Mutating an antibody Fv against L-rhamnose mutarotase

The binder covers a surface of helices and adjoining loops on bacterial L-rhamnose mutarotase, where charged and polar side chains lie among aromatic ones.

Target sequence: MKRKASIMFVHQDKYEEYKQRHDDIWPEMAEALKAHGAHHYSIFLDEETGRLFAYLEIEDEEKWRKMADTEVCQRWWKSMAPLMKTNSDFSPVAIDLKEVFYLD

Starting Fv: VH: QVQLLESGGKLVKPGGSLRLSCAASGFTFSDSSMIWIRQAPGKGLEWISYIFGRSNVKIYADSLMGRFTISRDNAKNSLYLQMNSLRTEDTAVYYCARDSFNNDDDDDTPEYSVHWGQGTLVTVSS VL: DIVMTQSPLSLPVTPGEPASISCRSSQSLLGSGGTTLVEWYLQKPGQSPQLLIYLTSYRASGVPDRFSGSGSGTDFTLKISRVEAEDAGVYYCMQFSPYGYTFGGGTKVEIK

Co-folded model of the target and the binder:
């Protein structure tokens, strides 16, 4: 499996709602994430800056890239757009991070 | 200024086909999600189809699945609705619309809007 | 598809008085926390619809603060704290969820 990390951005007054929406994640969305090979998916919030640090492990990069082509992912992105920084297609603005250390 | 202009509405016999167009200007069309909605005379709004920007994922109302096809031509800034096997119940004003969300700056007040065209009338009658 | 049932069908209102419009979904939409993809639209006579409220409670740009939305689960409400003559028209709720996209049947607000 490959380890992936990225930064996303939640609006300052939307922290609690962001968490609540993920606590109540759509079952169809959770199923789609797993079906596209996601494991150990965690999102951490830096409350001082609104940065979201996402970490997950994926089975296969090609399989994972197809997640964005699903109806449920597109609907989820649109539903989350008011809470966070997004591109004009509702996808989250994200900065991919480079792995600089791993200890087994 | 966002502008959306529907065209192609006319009188068609039951069982016929018709393609509607929506000409768009004033925004980056290829990145924008687009919608078709209809309104039968004297009746309420009915959502038909949605096409997401960039991904081109398409969603249809269940009752219309298989008869109507949404498509776009980004080079022409145009949205289309292909309607086949038309029925008298399909008589309506057809609107195109654009979802818009300005979320690029550090402002905590994001702007969401839906811009509608003026509509084009489709009449299905023998 | 989810059915959105609006009430009342017609709402005559005296200018300056409050108004309240209900919308009920046939199934519970999103879970607790009030996070539901419900929008409210106004269609004034002879015009295309315009967005008033999105995500149940957020006002769209340029919408006066006399309009407010609330609700969760199956029950959603649009309130106008003090109706003005320009508020006349037909109001629609709409849901956007994993279960589909549907409008309510509409509520005609008339100024007496």
């Amino acid at each position: 499996m490959k380890r992936k990390a990225s930064i996303m951005f939640v609006h300052q007054d939307k922290y609690e709602e962001y968490k609540q929406r993920h606590d109540d994640i759509w079952p169809e969305m959770a199923e789609a994430l797993k079906a596209h090979g996601a494991h150990h998916y965690s999102i951490f919030l830096d409350e001082e800056t609104g940065r979201l640090f996402a970490y997950l492990e994926i089975e296969d990069e090609e399989k994972w890239r197809k997640m964005a082509d699903t109806e449920v992912c597109q609907r989820w992105w649109k539903s989350m757009a008011p809470l966070m920084k997004t591109n004009s297609d509702f996808s989250p603005v994200a900065i991919d991070l480079k792995e600089v250390f791993y200890l087994d | 200024q966002v502008q959306l202009l529907e065209s192609g509405g006319k009188l068609v016999k039951p069982g016929g086909s018709l393609r509607l167009s929506c000409a768009a200007s004033g925004f980056t069309f290829s990145d924008s999600s687009m919608i078709w909605i209809r309104q039968a005379p004297g009746k309420g709004l009915e959502w038909i189809s949605y096409i997401f920007g960039r991904s081109n994922v398409k969603i249809y109302a269940d009752s219309l699945m298989g008869r109507f096809t949404i498509s776009r031509d980004n080079a022409k800034n145009s949205l289309y609705l292909q309607m086949n096997s038309l029925r008298t119940e399909d008589t309506a004003v057809y609107y195109c619309a654009r979802d818009s969300f300005n979320n690029d700056d550090d402002d905590d007040t994001p702007e969401y809007s839906v811009h509608w065209g003026q509509g084009t009338l489709v009449t299905v009658s023998s | 598809d989810i059915v959105m049932t609006q009430s009342p069908l017609s709402l005559p209102v005296t200018p300056g008085e409050p108004a309240s419009i209900s919308c009920r979904s046939s199934q519970s939409l999103l879970g607790s926390g009030g996070t539901t993809l419900v929008e409210w639209y106004l269609q004034k006579p002879g015009q295309s619809p315009q967005l008033l409220i999105y995500l149940t409670s957020y006002r769209a740009s340029g919408v006066p603060d006399r309009f407010s939305g609330s609700g969760s689960g199956t029950d959603f409400t649009l309130k106008i704290s003090r109706v003005e003559a320009e508020d006349a028209g037909v109001y629609y709720c709409m849901q956007f969820s994993p279960y589909g996209y549907t409008f309510g049947g509409g509520t005609k607000v008339e100024i007496k």

All structures and outcomes here are model predictions, not experimental results. Binder residues carry the prefix VH or VL, and unprefixed residues belong to the target. Numbering is sequential along each chain.

At the start, CDR-H2 lies against E71, Q74 and R75, and VH R54 forms a salt bridge with D89. In CDR-H3, VH D99 pairs with K78, while VH F101 rests on A81, P82 and F90. The light chain contacts residues including W26, R75 and S79. Each candidate is compared with the parent sequence, the best design up to that point.

1. Following VH F52->Y, VL T35->S and VL S97->T, the Fv is predicted to bind more weakly. In the parent sequence, VH F52 lies against Q74 and R75, while VL T35 only grazes R21 and VL S97 grazes R75. The candidate cannot be placed reliably on the target, so contacts do not show which mutation is costly. None is kept.

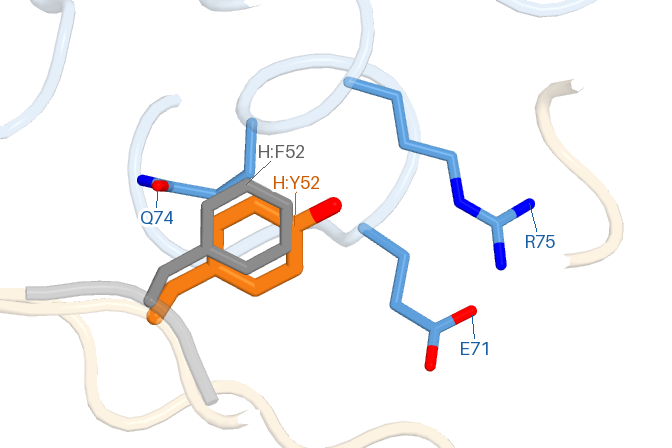
VH F52->Y near E71, Q74 and R75, with the old side chain gray, the new one orange and target residues blue. Only one of the repeated predictions is pictured each time, with dashes for its possible hydrogen bonds; the text follows the consensus of the predictions, so the two can differ.

2. Swap in VH V57->N and the Fv ends up a weaker predicted binder. The CDR-H2 valine sits against D69, E71 and Q74. Replacing its compact, branched side chain with an amide may spoil that fit, although the candidate's pose is too uncertain to tell. The valine stays.

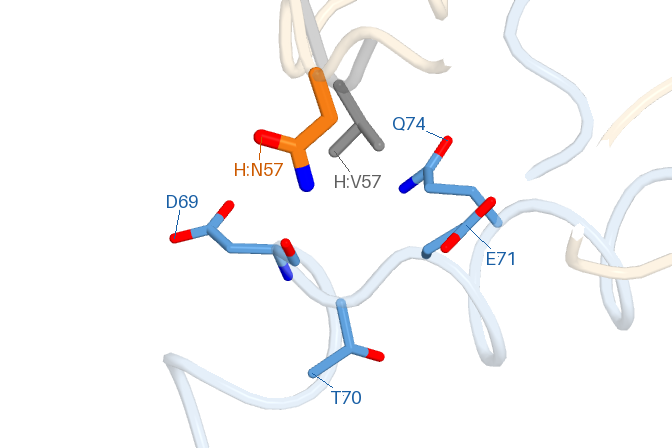
VH V57->N laid onto the earlier pose, beside D69, T70, E71 and Q74.

3. Under VH F52->W, VH N103->D and VL T35->Q, the interface is expected to be about as strong as before. VH W52 gains a hydrogen bond to Q74 but leaves R75. VH D103 still bonds to H11 and trades the backbone of A81 and M84 for that of T86. VL Q35 finds no lasting partner. Elsewhere, VL E39 gains a salt bridge with K78 while other R75 contacts disappear. Gains and losses may cancel, and the parent sequence stands.

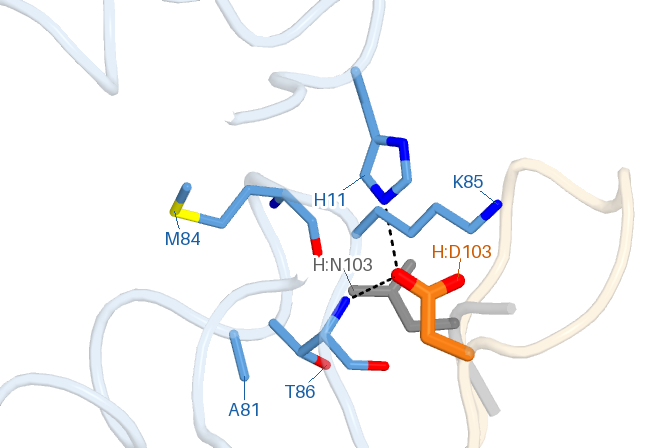
VH N103->D among H11, A81, M84, K85 and T86.

4. With VH Y112->W, VL G33->D and VL T35->V, the candidate likely ranks above the parent sequence in predicted binding. In CDR-H3, VH Y112 hardly reaches K78, whereas the larger tryptophan lies against K78, P82 and F90. Neither new CDR-L1 residue holds a steady contact in this pose. The indole's broader nonpolar face is a plausible cause, though it is not tested alone. All three mutations carry forward.

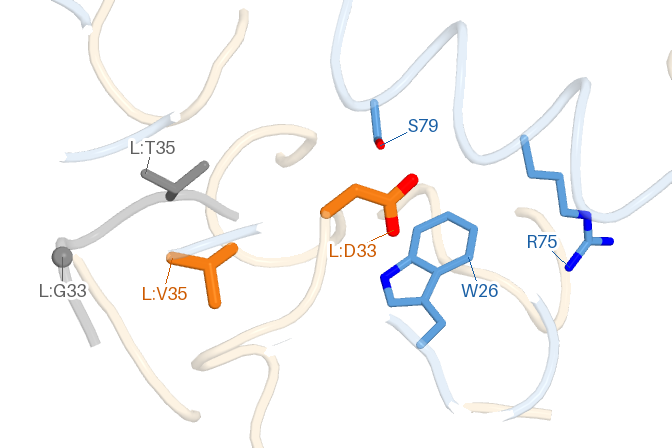
VL T35->V and VL G33->D, with the old binder laid onto the new pose and W26, R75 and S79 drawn.

5. The variant assessed here carries VH V57->T and VL P98->K, and its predicted binding is stronger than that of the parent sequence. Threonine preserves valine's branched shape and adds a hydroxyl, exchanging packing around E71 and Q74 for a hydrogen bond to the D69 backbone. In CDR-L3, VL K98 gives up the proline's hold on W26 and R75 and only skims E28 and R75. The pose shifts, bringing VH D99 against F90 and pairing the backbones of VH F101 and S88. The benefit may come from this reseating as a whole. Both mutations are kept.

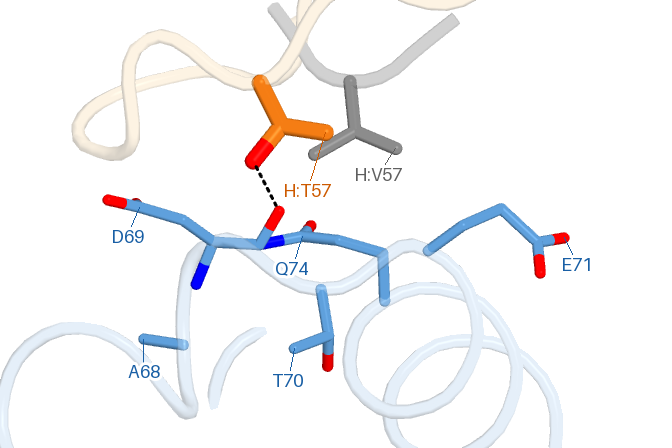
VH V57->T beside A68, D69, T70, E71 and Q74.

6. The verdict on VH D99->E and VH W112->Y is greatly reduced binding in the prediction. Glutamate retains the K78 salt bridge and the F90 contact. Tyrosine keeps F90 but loses K78, and the backbone bond between VH F101 and S88 disappears. A longer acid and a smaller ring may together unsettle CDR-H3. Both are dropped.

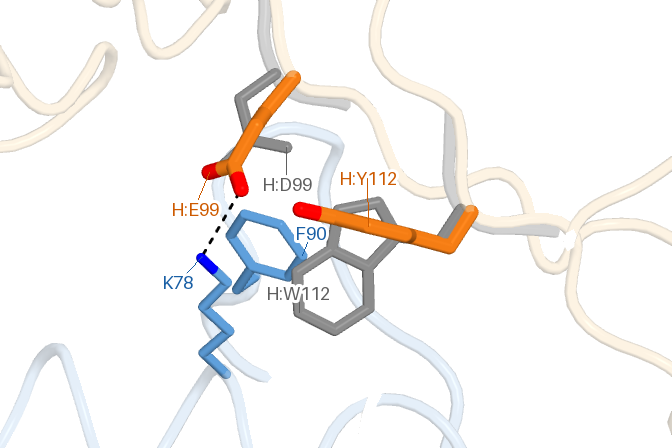
VH D99->E and VH W112->Y beside K78 and F90.

7. Following VL S32->H, the Fv binds more weakly in the model. In the parent sequence, this CDR-L1 serine hydrogen-bonds to the backbone of D24, I25 and W26. Histidine adds packing against D24 and P27 but loses the bond to W26. A small hydroxyl seems to fit this stretch of backbone better than a ring does, and the serine stays.

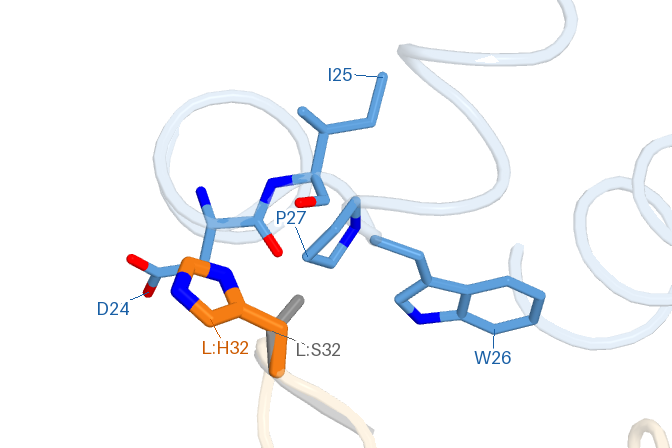
VL S32->H beside D24, I25, W26 and P27.

8. Swap in VH F101->Y and VH W112->Y and the Fv ends up a far weaker predicted binder. VH Y101 preserves the phenylalanine's contacts, while VH Y112 still touches K78 and F90 and adds a hydrogen bond to K78. These contacts do not explain the drop. The loss of tryptophan is shared with candidate 6, which suggests that its larger ring matters. Neither mutation is kept.

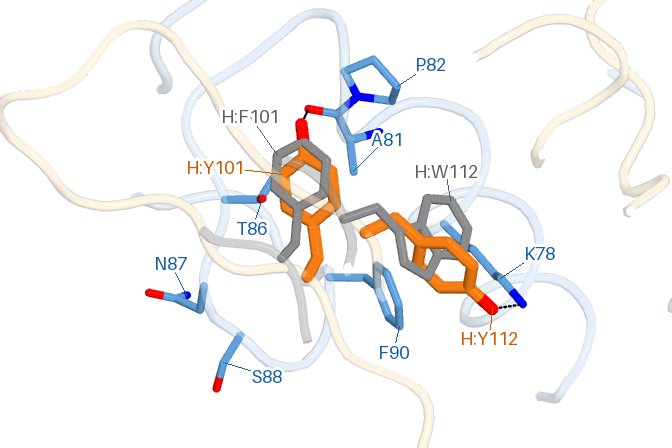
VH F101->Y and VH W112->Y near K78, A81, P82, S88 and F90.

9. Under VH S33->T, the interface is predicted to weaken. The CDR-H1 serine just brushes D89, and threonine makes no steady contact. Its extra methyl may be awkward here while giving the hydroxyl no more reach. The parent sequence is unchanged.

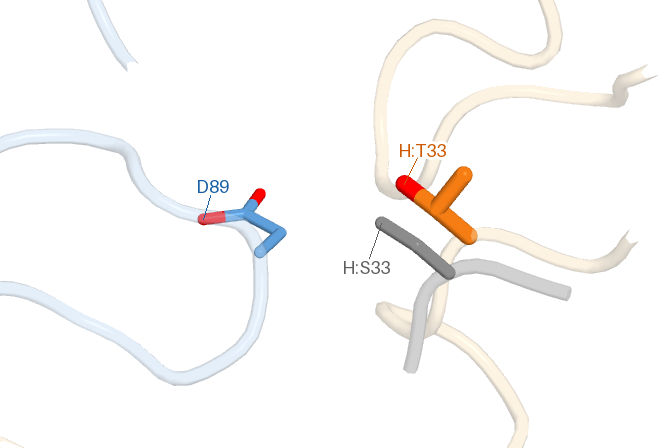
VH S33->T near D89.

10. With VH F101->Y and VL G31->A, the candidate likely ranks above the parent sequence as a modelled binder. The tyrosine keeps A81, F90 and the backbone bond to S88. It trades packing against P82 for T86 and S88, and hydrogen-bonds to the A81 backbone. In CDR-L1, alanine puts a methyl against W26, which glycine scarcely reaches. Either mutation could supply the gain, and the result makes VH Y101 a less likely culprit in candidate 8. Both carry forward.

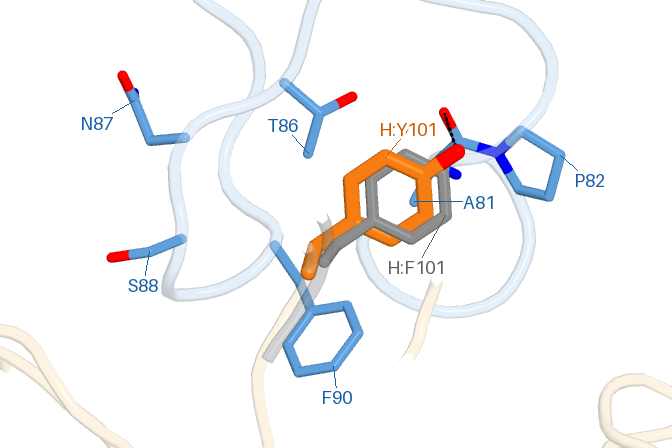
VH F101->Y among A81, P82, T86, S88 and F90.

11. The variant assessed here is VH S33->N, and its computed binding is stronger than that of the parent sequence. The serine has no stable partner, whereas asparagine rests against D89 and hydrogen-bonds to its backbone. The longer amide appears to span a gap that serine and threonine cannot, outweighing some lost CDR-H3 packing at T86 and S88. The mutation is kept.

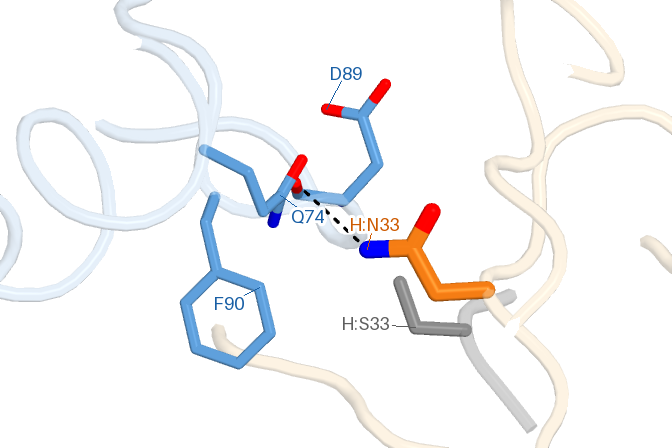
VH S33->N near Q74, D89 and F90.

12. The verdict on VH F52->Y, VH Y101->F and VL K98->P is sharply reduced predicted binding. VH Y52 lies against Q74 as phenylalanine does, with no new bond to the target from its hydroxyl. VH F101 exchanges T86 for P82, and VL P98 settles against R75. Such modest changes do not account for the size of the loss, though VH F52->Y also appears in the weaker candidate 1. All are discarded.

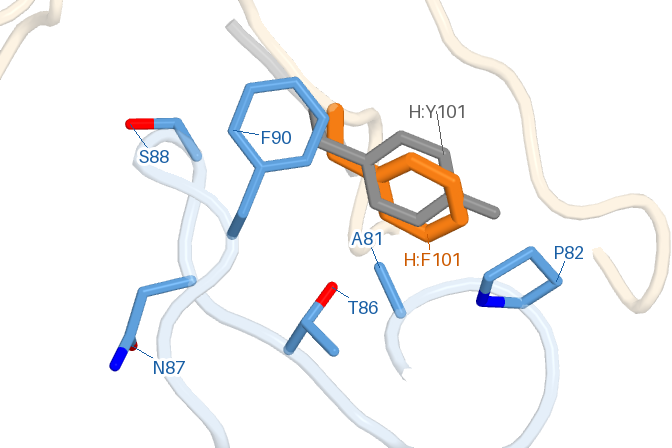
VH Y101->F among A81, P82, T86, S88 and F90.

13. Following VH S55->T, VH Y101->F and VL K98->P, the Fv is expected to bind more weakly. In CDR-H2, VH T55 adds A68 to its D69 contact. VH F101 keeps the tyrosine's partners, and VL P98 again meets R75. K78 gains a bond from VH Y50 but loses VL L37. The contacts offer no clear cause, but the reversions shared with candidate 12 suggest that VH Y101, VL K98 or both are useful. The parent sequence stands.

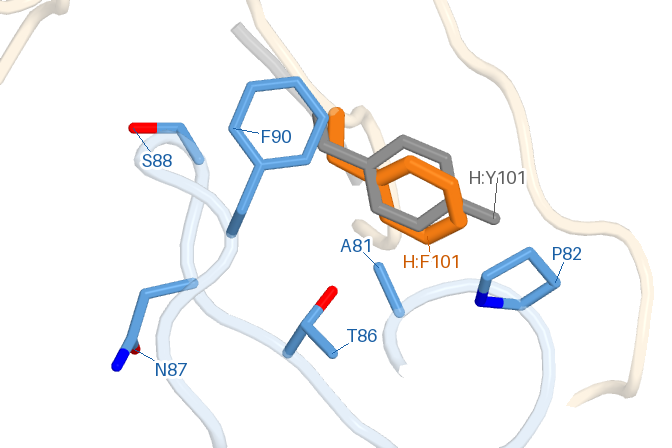
VH Y101->F beside A81, P82, T86, N87, S88 and F90.

14. Swap in VH Y50->D and VL V35->D and the Fv ends up a much weaker binder in the model. VH Y50 in CDR-H2 lightly touches K78 and F90, and aspartate holds neither. VL D35 replaces the valine's contact at R21 with a salt bridge to K14. The pose moves, separating VL A31 from W26 and breaking the bonds of VH Y101 to S88 and VL S32 to D24. The new contacts apparently cannot offset this disruption, and neither mutation is kept.

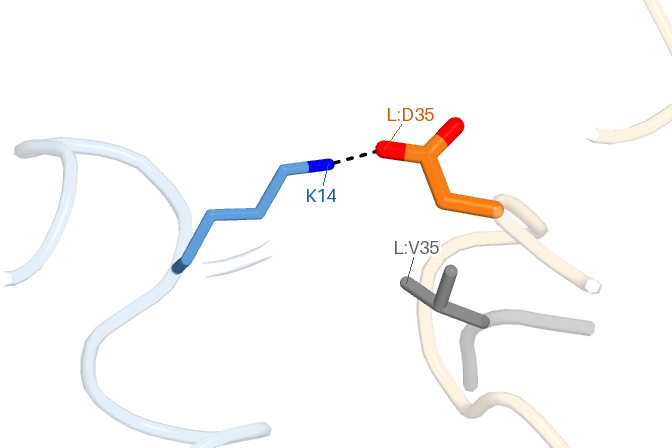
VL V35->D near K14, with the old binder laid onto the new pose.

15. Under VH F52->L, VH T57->H and VL F96->Q, the predicted interface is neither clearly stronger nor weaker. Leucine maintains the Q74 contact, and histidine stays against D69 without threonine's hydrogen bond. In CDR-L3, glutamine keeps R75, leaves E71 and hydrogen-bonds to K78, while CDR-L1 loses bonds to the backbone of D24 and W26. The exchanges may balance, and the parent sequence is retained.

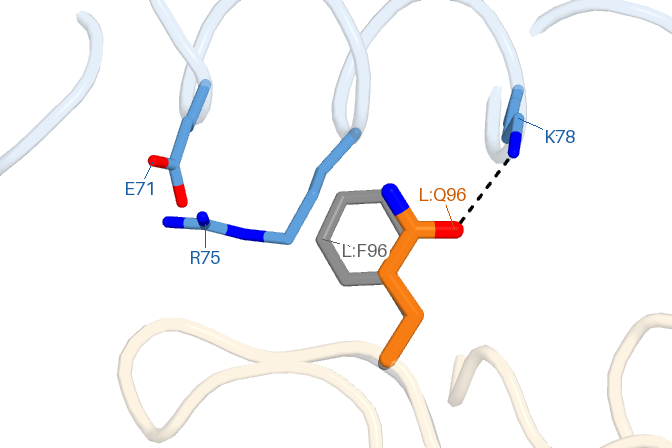
VL F96->Q beside E71, R75 and K78.

Candidate 11 is the best design overall, with a confidently modelled interface and far stronger predicted binding than the starting Fv. It carries VH S33->N, VH V57->T, VH F101->Y, VH Y112->W, VL G31->A, VL G33->D, VL T35->V and VL P98->K.

Final Fv: VH: QVQLLESGGKLVKPGGSLRLSCAASGFTFSDSNMIWIRQAPGKGLEWISYIFGRSNTKIYADSLMGRFTISRDNAKNSLYLQMNSLRTEDTAVYYCARDSYNNDDDDDTPEWSVHWGQGTLVTVSS VL: DIVMTQSPLSLPVTPGEPASISCRSSQSLLASDGVTLVEWYLQKPGQSPQLLIYLTSYRASGVPDRFSGSGSGTDFTLKISRVEAEDAGVYYCMQFSKYGYTFGGGTKVEIK

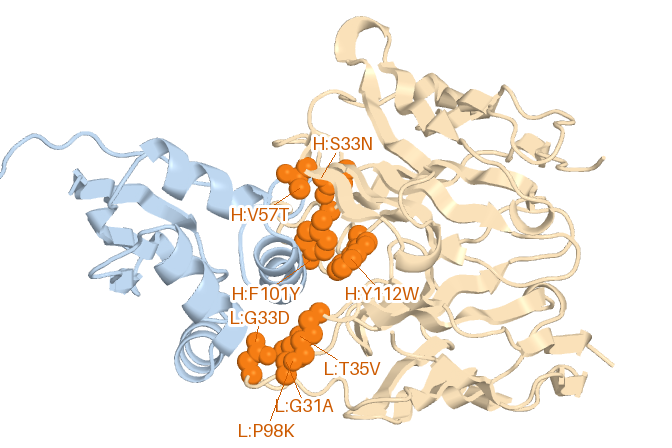
The final complex, with the target pale blue, the binder pale orange and side chains that differ from the start as orange spheres.

The predictions favor a CDR-H3 that surrounds K78 and F90 with a short acid and large rings. VH D99 answers the lysine's charge, VH W112 covers both residues, and VH Y101 contacts A81, T86 and F90 while pairing with the S88 backbone. Polar partners suit the nearby acids: VH N33 and VH R54 at D89, and VH T57 at D69.

Around W26, the predictions favor the small VL A31 and VL S32. VL D33 and VL V35 have no steady contacts when introduced, yet both meet R21 in the final pose, the aspartate through a salt bridge. Support is most direct for VH N33 and VL S32, which are tested by single mutations. Most other preferences are inferred from combinations.

The predictions disfavor histidine at VL 32, threonine at VH 33 and asparagine at VH 57. In combination, they also argue against tyrosine at VH 52 or VH 112, reverting VH Y101 and VL K98 together, and placing aspartates at both VH 50 and VL 35.